Improving an Antibody Fv Against a LytTR DNA-Binding Domain, One Variant at a Time

The target is a LytTR DNA-binding domain-containing protein from the bacterial family Spirosomataceae. Domains of this type are known for binding DNA in bacterial gene regulators. The binder is an antibody Fv, made of a heavy-chain and a light-chain variable domain.

Target sequence: MIQDRRVIHIGARTEVIAQDIILMQAEINYTLLTLTSGPQIVVAYHLGKLQERLLDHQTFIRPNRNTIINLNFVTNYDEECISINDRKIQISRRRKETISLNIENFNKTKAQYLKFEKNKVN

Starting binder, the first baseline: VH: QVQLQESGPGLVQPSQSLSITCTVSGFSLTNYNVHWVRQSPGKGLEWLGVIKFSDRKRYNAAFISRLSISKDNSKSQVFFKMNSLQTNDTAIYFCVRSRNSLGGMDYWGQGTLVTVSA VL: DVLMTQTPLSLPVSLGDQASISCRSSQTIGSKSWGEYLEWYLQKPGQSPKLLIYKVSNRASGVPDRFSGSGSGTDFTLKISRVEAADLGVYYCFQSYNSQRTFGGGTKLEIK

Predicted starting complex, target first:
């Protein structure tokens, strides 16, 4: 897994570690954060604002208007659907090319990361 | 270990329906696609359709009017139904796994022969 | 429909020879973002087809490195650097780019 130890401010003086976020889902009046452990967190920010706080995080993508996902937790994907955390997340038609480029970049970075770990001989 | 096994009727009369059950083991239908492919002496290999890990389905256009694919994830079974069979539908029918649309069809069942004859 | 044309239809070889099989599509079978959706399969008599290559050049698990795939656009090639008896059978190319997936007609690799 690619490490991302950045602290993300989610409002109400609450912070989470980026690598602990599995996905974020927009609701009508709030955003739900699903974490690696513990209960979901309810956040008053819109996804767009949370996306801004994730700047320079290669591991997060937004496959549709309602969902941001962490690529480290993806179990399967194709050009129309992503499987993550026992959920199926649809990729919106207009986002398909952007998402494919983000996934390709993540896979390249992950391959470089795994090659580095193998060569460390720890 | 990954296995797919087709169970079908063997002999079907013209105009009847064909039902084949594919029982899978060693993987979950929530994480893999299952395709149907047939092979006949006159037409070689033909892709018939797929039911995906996402529960979406895609069919070969030549068969879409008479073909239905469904599955039961909890029973690890995929169901193939084709209506209005004719003698040129005689073939070996395979169920086949793939990881997703980016990978290949990596595990094939042994196939089941379906003969359409009066 | 995407027509997949394989040449030759029959390829007689001696063991140890290099073999080359061509597959041509009637239209492009990929996109800039996702690459090209071209696969190769081998079917031995009495057996189900087995995946050799996916996405043009990626060897499936357990496939020896004497098998290599190449190509782009509409022209694709499978090469076998040193043919062994276990390599004899019928080779099929397959495209899955659009919703209409199609196989090539097959190339029989056989002993001279």
């Amino acid at each position: 897994m690619i490490q991302d130890r950045r602290v993300i401010h989610i409002g109400a003086r609450t912070e989470v570690i980026a690598q602990d976020i599995i996905l974020m889902q927009a609701e009508i009046n709030y955003t739900l954060l699903t974490l690696t452990s513990g209960p979901q967190i309810v956040v008053a920010y819109h996804l767009g604002k949370l996306q801004e706080r994730l700047l320079d995080h290669q591991t997060f993508i937004r496959p549709n208007r309602n969902t941001i996902i962490n690529l480290n937790f993806v179990t399967n994907y194709d050009e129309e659907c992503i499987s993550i955390n026992d959920r199926k997340i649809q990729i919106s038609r207009r986002r398909k090319e952007t998402i494919s480029l983000n996934i390709e970049n993540f896979n390249k970075t992950k391959a470089q990361y795994l090659k580095f770990e193998k060569n460390k001989v720890n | 270990q990954v296995q797919l096994q087709e169970s079908g009727p063997g002999l079907v009369q013209p105009s009847q329906s064909l039902s084949i059950t594919c029982t899978v083991s060693g993987f979950s239908l929530t994480n893999y696609n299952v395709h149907w492919v047939r092979q006949s002496p006159g037409k070689g290999l033909e892709w018939l359709g797929v039911i995906k890990f996402s529960d979406r389905k895609r069919y070969n256009a030549a068969f879409i009017s008479r073909l239905s694919i469904s599955k039961d994830n909890s029973k690890s079974q995929v169901f193939f139904k084709m209506n209005s069979l004719q003698t040129n539908d005689t073939a070996i029918y395979f169920c086949v796994r793939s990881r997703n649309s980016l990978g290949g069809m990596d595990y094939w069942g042994q196939g089941t022969l379906v003969t359409v004859s009066a | 429909d995407v027509l997949m044309t394989q040449t030759p239809l029959s390829l007689p070889v001696s063991l140890g020879d290099q073999a080359s099989i061509s597959c041509r599509s009637s239209q492009t079978i990929g996109s800039k973002s996702w690459g090209e959706y071209l696969e190769w399969y081998l079917q031995k008599p009495g057996q189900s087809p087995k995946l050799l290559i996916y996405k043009v050049s990626n060897r499936a698990s357990g496939v020896p490195d004497r098998f290599s795939g190449s190509g782009s656009g509409t022209d694709f090639t499978l090469k076998i650097s040193r043919v062994e008896a276990a390599d004899l059978g019928v080779y099929y190319c397959f495209q899955s780019y659009n919703s209409q997936r199609t196989f090539g007609g097959g190339t029989k690799l056989e002993i001279k």

Every structure and outcome here is the output of a structure prediction model, and none has been tested at the bench. Residues are numbered sequentially along each chain, not by an antibody numbering scheme.

The site on the target combines strand residues from Thr75 to Cys81 with Ser83, Lys88 and Gln90, a loop holding Glu79 and Glu80, and a helical stretch from Glu97 to Glu104. It is rich in acidic side chains, with Tyr77 offering an aromatic surface and Lys88 a positive charge. In the starting model, heavy-chain Lys52, Arg56 and Arg58 form salt bridges with target Glu80, while heavy-chain Phe53 covers several strand residues. Heavy-chain CDR3 meets the strand around Asn76, and light-chain Trp34 rests against Tyr77 and Ser100.

The first variant carries four heavy-chain substitutions: arginine in place of Lys52, glutamine in place of Ser54, isoleucine in place of Arg99 and isoleucine in place of Ser101. Predicted binding is greatly reduced, so the baseline stays. The model no longer places the binder reliably. In the baseline, Arg99 in CDR3 bonds through its side chain to the backbone of target Thr75, and Ser101 hydrogen-bonds to Glu79. Isoleucine can make neither side-chain bond, which probably hurts, though the four changes are not separated.

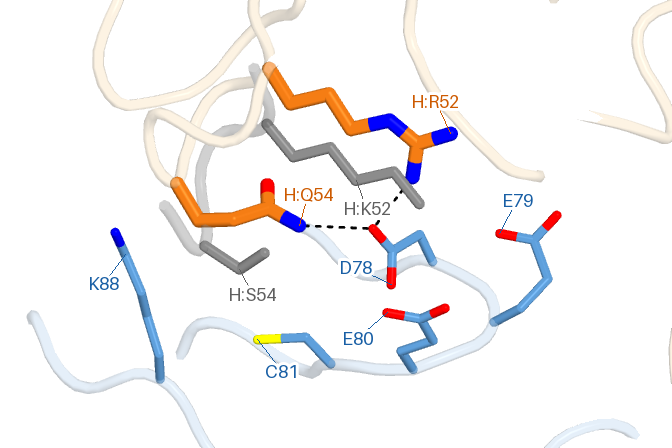
Heavy-chain Ser54 to glutamine and Lys52 to arginine, with old side chains in gray, new ones in orange and target residues, including Glu80 and Cys81, in blue. These views use one predicted model apiece and draw its polar contacts as dashes; the text counts only contacts that most of the models share.

The next variant puts aspartate in place of heavy-chain Thr30, isoleucine in place of Phe53 and threonine in place of Asn100. It scores far below the baseline, which is kept, and its pose is not trustworthy. Phe53, in CDR2, lies against six target residues, from Asn76 to Lys88. Isoleucine is smaller and has no aromatic ring, so it likely covers less of that surface. Asn100 also hydrogen-bonds to Asn76 and to the backbone of Tyr77, so its loss may contribute.

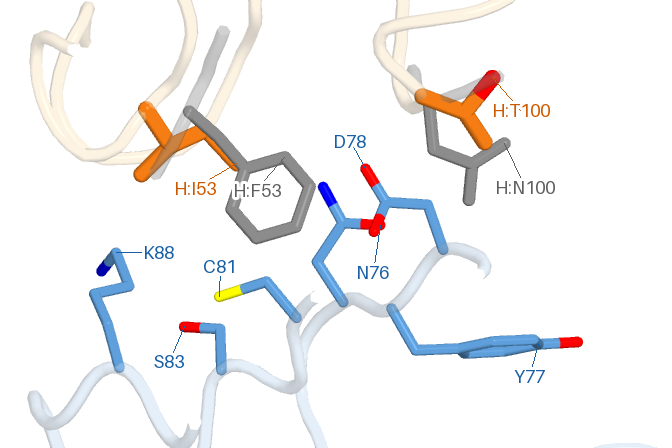
Heavy-chain Phe53 to isoleucine and Asn100 to threonine, laid onto the earlier design's pose, near target Asn76, Tyr77, Cys81 and Lys88.

Glutamate in place of heavy-chain Tyr32, isoleucine in place of Lys52 and aspartate in place of Ser101 make up the following variant. The calculation strongly disfavors it, and the baseline is unchanged. Lys52 has been pairing with target Glu80, and Ser101 bonding to Glu79; Tyr32 makes only slight contact with Asn76. Together the substitutions remove one positive charge and add two negative ones facing an acidic surface, a plausible reason for the model losing its grip on the pose.

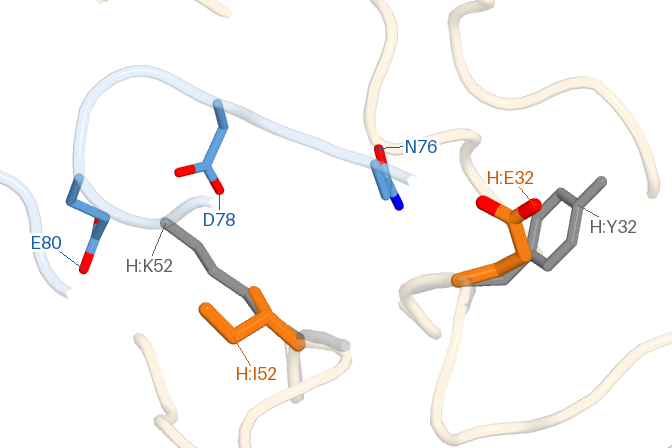
Heavy-chain Lys52 to isoleucine and Tyr32 to glutamate, laid onto the earlier design's pose, near target Asn76, Asp78 and Glu80.

Another variant combines arginine in place of heavy-chain Lys52, proline in place of Arg99 and methionine in place of Ser101 with proline in place of light-chain Ser33. Predicted binding falls sharply, and the baseline remains. No dependable interface is modelled. Arg99 normally reaches the Thr75 backbone and also packs on Asn76; proline has no long, charged side chain to do the same. That is a likely cost, but the combination leaves the blame shared.

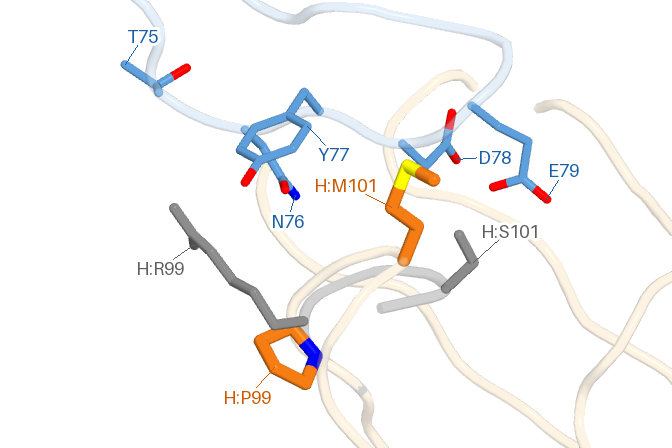
Heavy-chain Ser101 to methionine and Arg99 to proline, laid onto the earlier design's pose, near target Thr75, Asn76 and Glu79.

Here leucine stands in place of heavy-chain Tyr32, histidine in place of heavy-chain Asn100 and arginine in place of light-chain Ser33. The variant scores below the baseline and is not carried forward. This time the interface can be read. Light-chain Arg33 gains a salt bridge with target Glu97, as opposite charges would suggest. Elsewhere, His100 holds no steady contact where Asn100 made two hydrogen bonds, the packing of Arg99 on Asn76 and Leu102 on Tyr77 disappears, and Lys52 pairs with Asp78 instead of Glu80. The new salt bridge apparently does not make up for these losses.

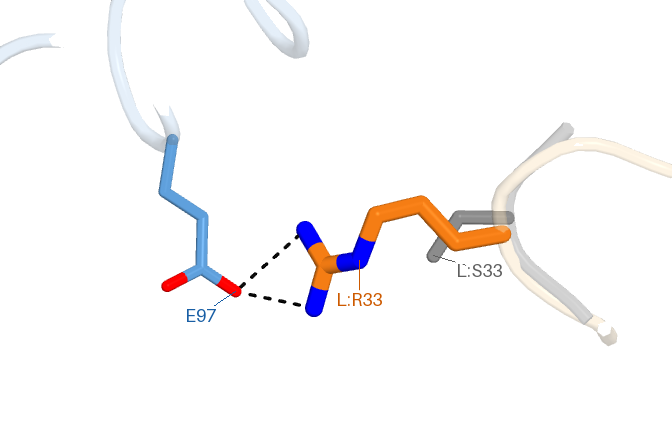
Light-chain Ser33 to arginine beside target Glu97, with the old binder laid onto the new pose.

The next three substitutions are histidine in place of heavy-chain Tyr32, isoleucine in place of heavy-chain Leu102 and threonine in place of light-chain Ser33. Predicted binding is improved, and this variant becomes the baseline. His32 touches Asn76 as lightly as tyrosine did, and Ile102 still packs on Tyr77. The visible change is in light-chain CDR1: Thr33 hydrogen-bonds to target Glu97 and packs on Leu101. Threonine offers both a hydroxyl and a small greasy methyl group, which suits that pair, although the gain cannot be assigned to it alone.

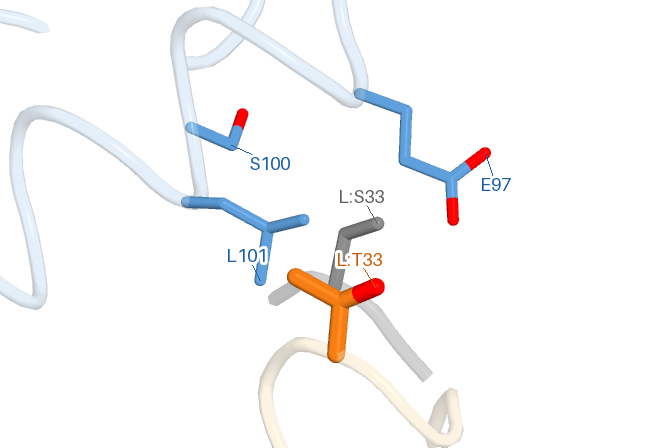
Light-chain Ser33 to threonine, near target Glu97, Ser100 and Leu101.

On this baseline, a variant places aspartate in place of heavy-chain Asn31, isoleucine in place of Phe53, valine in place of Ser54, and aspartate in place of light-chain Thr33. It is strongly disfavored by the calculation, and the baseline holds. The binder is no longer confidently positioned. At light-chain position 33, a negative charge now faces Glu97, where threonine had been hydrogen-bonding; repulsion there is a reasonable suspect. The loss of Phe53's broad packing is another change in the same group.

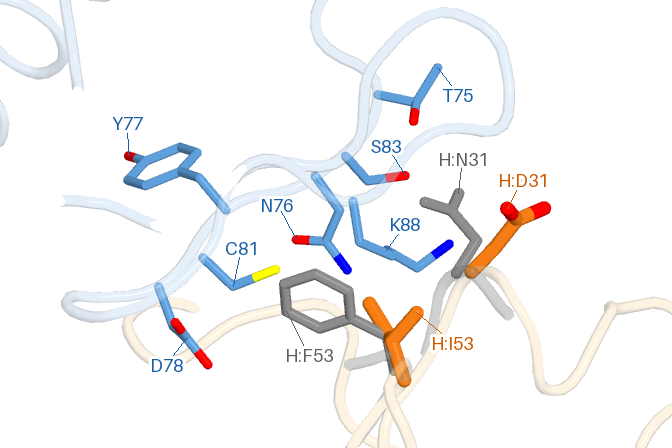
Heavy-chain Phe53 to isoleucine and Asn31 to aspartate, laid onto the earlier design's pose, near target Asn76, Tyr77 and Lys88.

Leucine in place of heavy-chain Phe53, lysine in place of heavy-chain Arg58 and alanine in place of light-chain Thr33 come next. This variant scores far below the baseline, which does not change. Again the predicted pose is unreliable. Lysine keeps the positive charge that Arg58 presents to target Glu80, but alanine has no hydroxyl with which to bond Glu97, and leucine has no ring to replace that of Phe53. The loss of these features may explain the drop, without showing which matters most.

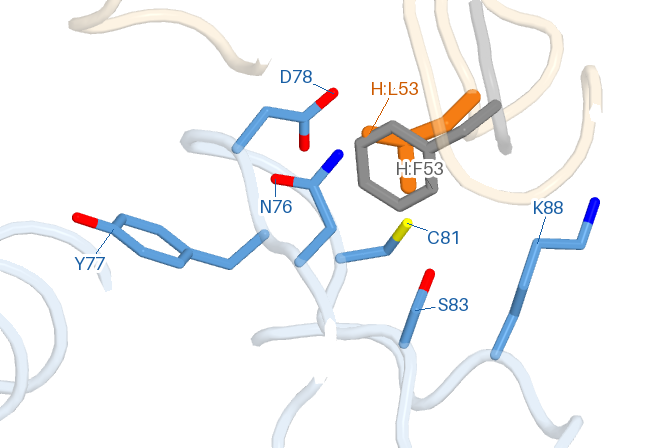
Heavy-chain Phe53 to leucine, near target Asn76, Tyr77, Cys81 and Lys88.

A further variant returns tyrosine in place of heavy-chain His32, and adds serine in place of heavy-chain Phe53 and tryptophan in place of light-chain Thr33. Predicted binding is much reduced, and the baseline is retained. Position 32 has only grazed Asn76 in either form. Phe53, by contrast, covers a wide patch of strand, and serine is too small and polar to fill that role, a probable contributor to the lost pose. The effect of the bulky tryptophan beside Glu97 and Leu101 cannot be separated from it.

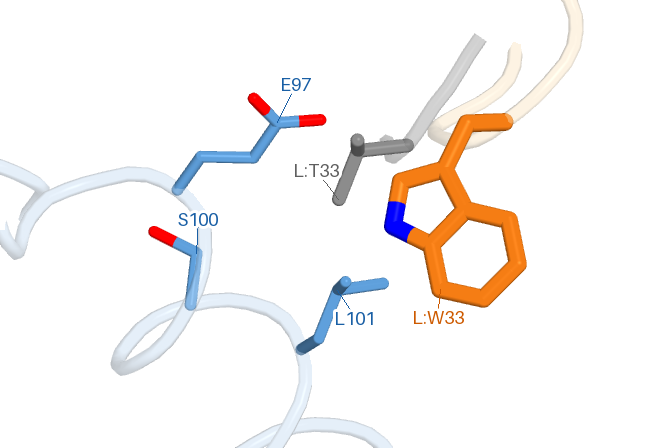
Light-chain Thr33 to tryptophan, laid onto the earlier design's pose, near target Glu97, Ser100 and Leu101.

Three heavy-chain substitutions follow: threonine in place of Arg56, serine in place of Arg99 and histidine in place of Ser101. The calculation disfavors the set, so the baseline stands. Arg56 had a salt bridge with target Glu80 and a hydrogen bond to Gln90; uncharged Thr56 only brushes Glu80, a likely weakness. Ser99 keeps the backbone bond to Asn76 but loses the side-chain bond to the Thr75 backbone, and Asn100 drops its bond to Asn76. His101 does gain packing on Tyr77 and Asp78, yet the whole still scores lower.

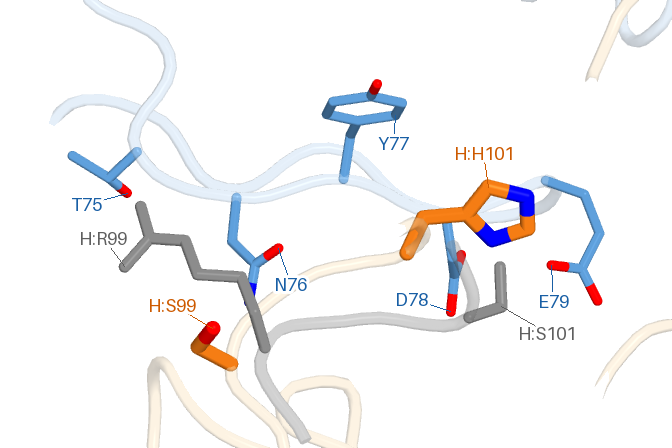
Heavy-chain Ser101 to histidine and Arg99 to serine, near target Thr75, Asn76, Tyr77 and Asp78.

The next variant has tyrosine in place of heavy-chain Ser54, serine in place of heavy-chain Gly103, aspartate in place of light-chain Glu36 and asparagine in place of light-chain Ser96. Predicted binding is improved, and the baseline moves to this design. Ser54 packed only on Cys81. Tyr54 hydrogen-bonds to target Asp78 and Glu80 and packs on both, as well as on Cys81 and Lys88. A large ring carrying a hydroxyl plausibly suits this mixed surface. Some nearby contacts are given up, including Arg56's bond to Gln90. The other three positions have no steady target contact before or after, so their share is unknown.

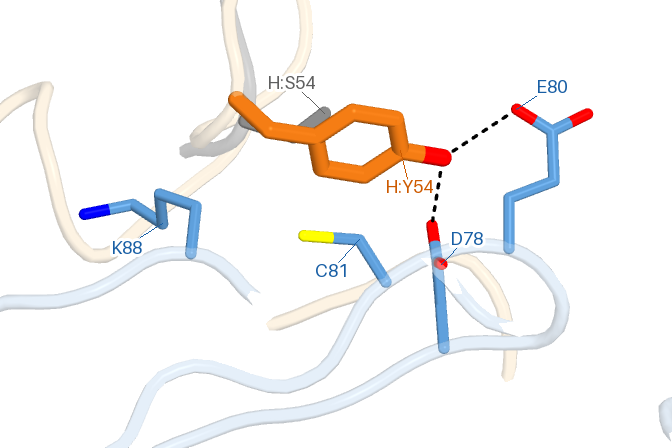
Heavy-chain Ser54 to tyrosine, near target Asp78, Glu80, Cys81 and Lys88.

Tyrosine in place of heavy-chain Lys52, asparagine in place of Tyr54 and lysine in place of Arg58 form another CDR2 variant. It scores far below the baseline, which is kept. In that baseline, Lys52 pairs with target Asp78, Tyr54 bonds to Asp78 and Glu80, and Arg58 pairs with Glu80. Tyrosine at 52 cannot supply lysine's positive charge, which probably weakens the match to the acidic surface. The prediction offers no settled pose to test that idea.

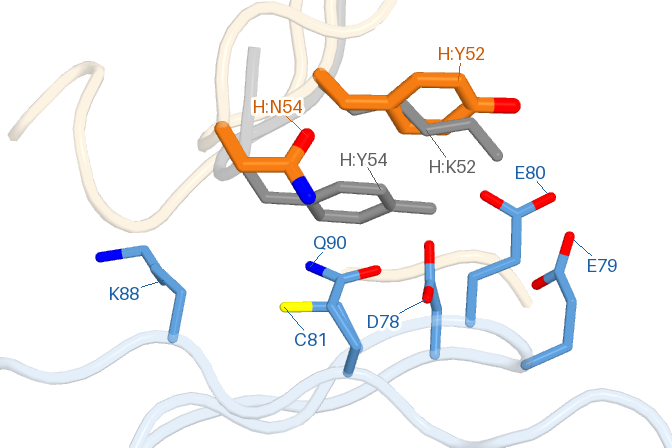
Heavy-chain Tyr54 to asparagine and Lys52 to tyrosine, laid onto the earlier design's pose, near target Asp78, Glu80 and Lys88.

The following heavy-chain set is tyrosine in place of Phe53, arginine in place of Tyr54, leucine in place of Arg56 and tyrosine in place of Ser101. Predicted binding is greatly reduced, leaving the baseline as it was. The modelled placement breaks down once more. Leucine at 56 gives up the charge that pairs with target Glu80, a likely loss. Tyrosine at 53 keeps an aromatic ring, but with three other changes beside it, its own effect stays hidden.

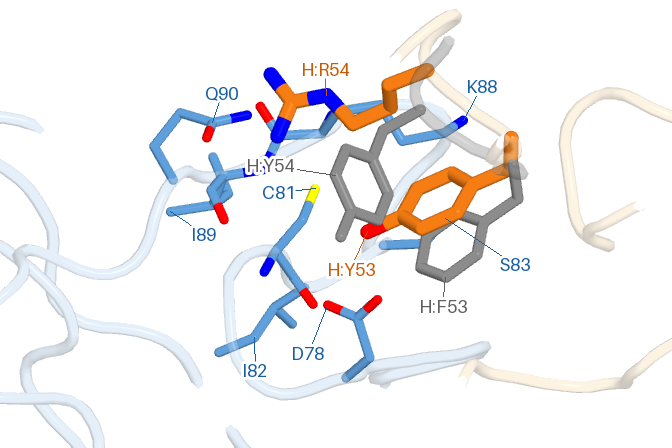
Heavy-chain Tyr54 to arginine and Phe53 to tyrosine, laid onto the earlier design's pose, near target Asp78, Cys81, Lys88 and Gln90.

This variant sets proline in place of heavy-chain Gly104, serine in place of light-chain Thr33 and arginine in place of light-chain Tyr37. It is favored by the calculation and replaces the baseline. Ser33 keeps the hydrogen bond to target Glu97, consistent with a hydroxyl being the useful feature, and now packs on Ser100 instead of Glu97 and Leu101. Heavy-chain Asn100 and light-chain Trp34 gain packing on Tyr77, while Lys52 loses its salt bridge with Asp78. Pro104 and Arg37 have no steady target contact, so the contacts do not settle where the gain comes from.

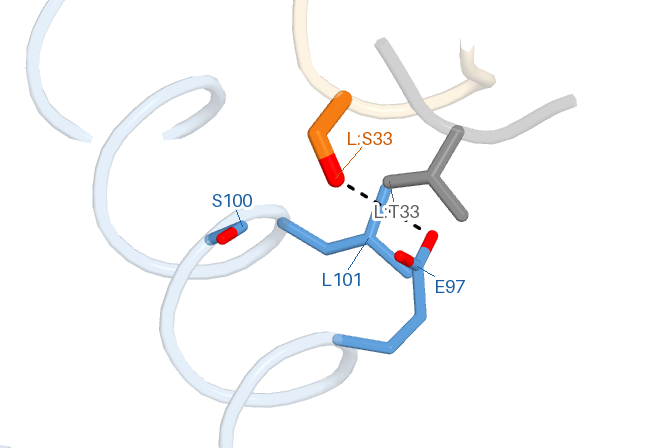
Light-chain Thr33 to serine, near target Glu97, Ser100 and Leu101.

That last variant is the best design overall. It is predicted to bind far better than the starting Fv, with moderate confidence in its modelled interface.

Final binder: VH: QVQLQESGPGLVQPSQSLSITCTVSGFSLTNHNVHWVRQSPGKGLEWLGVIKFYDRKRYNAAFISRLSISKDNSKSQVFFKMNSLQTNDTAIYFCVRSRNSISPMDYWGQGTLVTVSA VL: DVLMTQTPLSLPVSLGDQASISCRSSQTIGSKSWGDRLEWYLQKPGQSPKLLIYKVSNRASGVPDRFSGSGSGTDFTLKISRVEAADLGVYYCFQNYNSQRTFGGGTKLEIK

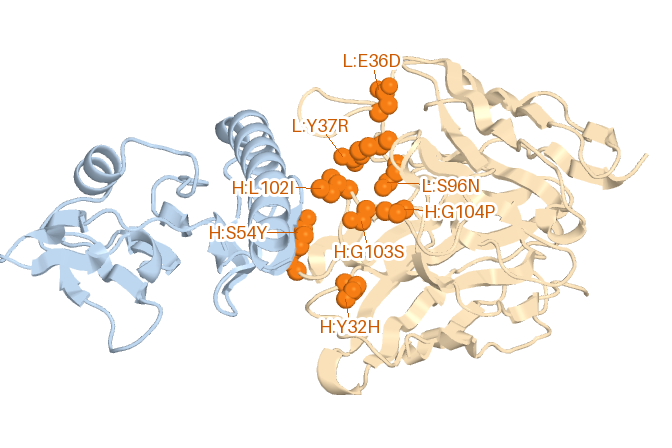
The whole final complex, with the target in pale blue, the binder in pale orange and the side chains that differ from the start as orange spheres.

For this target, the predictions favor a positively charged heavy-chain CDR2 facing the acidic loop. Lys52, Arg56 and Arg58 all pair with Glu80 in the final model, and every set that alters any of them scores lower, even where arginine and lysine are exchanged. Between them, Phe53 supplies broad aromatic packing; isoleucine, leucine, serine and tyrosine there appear only in losing sets. Position 54 favors tyrosine, which can both pack and hydrogen-bond.

In heavy-chain CDR3, the predictions favor keeping Arg99 and Asn100 for their hydrogen bonds around Thr75, Asn76 and Tyr77, and a small polar serine at 101, now bonded to Asp78. Position 102 needs a greasy side chain against Tyr77, and isoleucine serves. On the light chain, a small hydroxyl residue at 33, serine or threonine, suits Glu97, while Trp34, never varied, packs on Tyr77 and the nearby helix. What to avoid is added negative charge near the acidic residues, and loss of the CDR2 charges or of the ring at 53. Since substitutions were always made in groups, these are well-supported leanings, not isolated effects.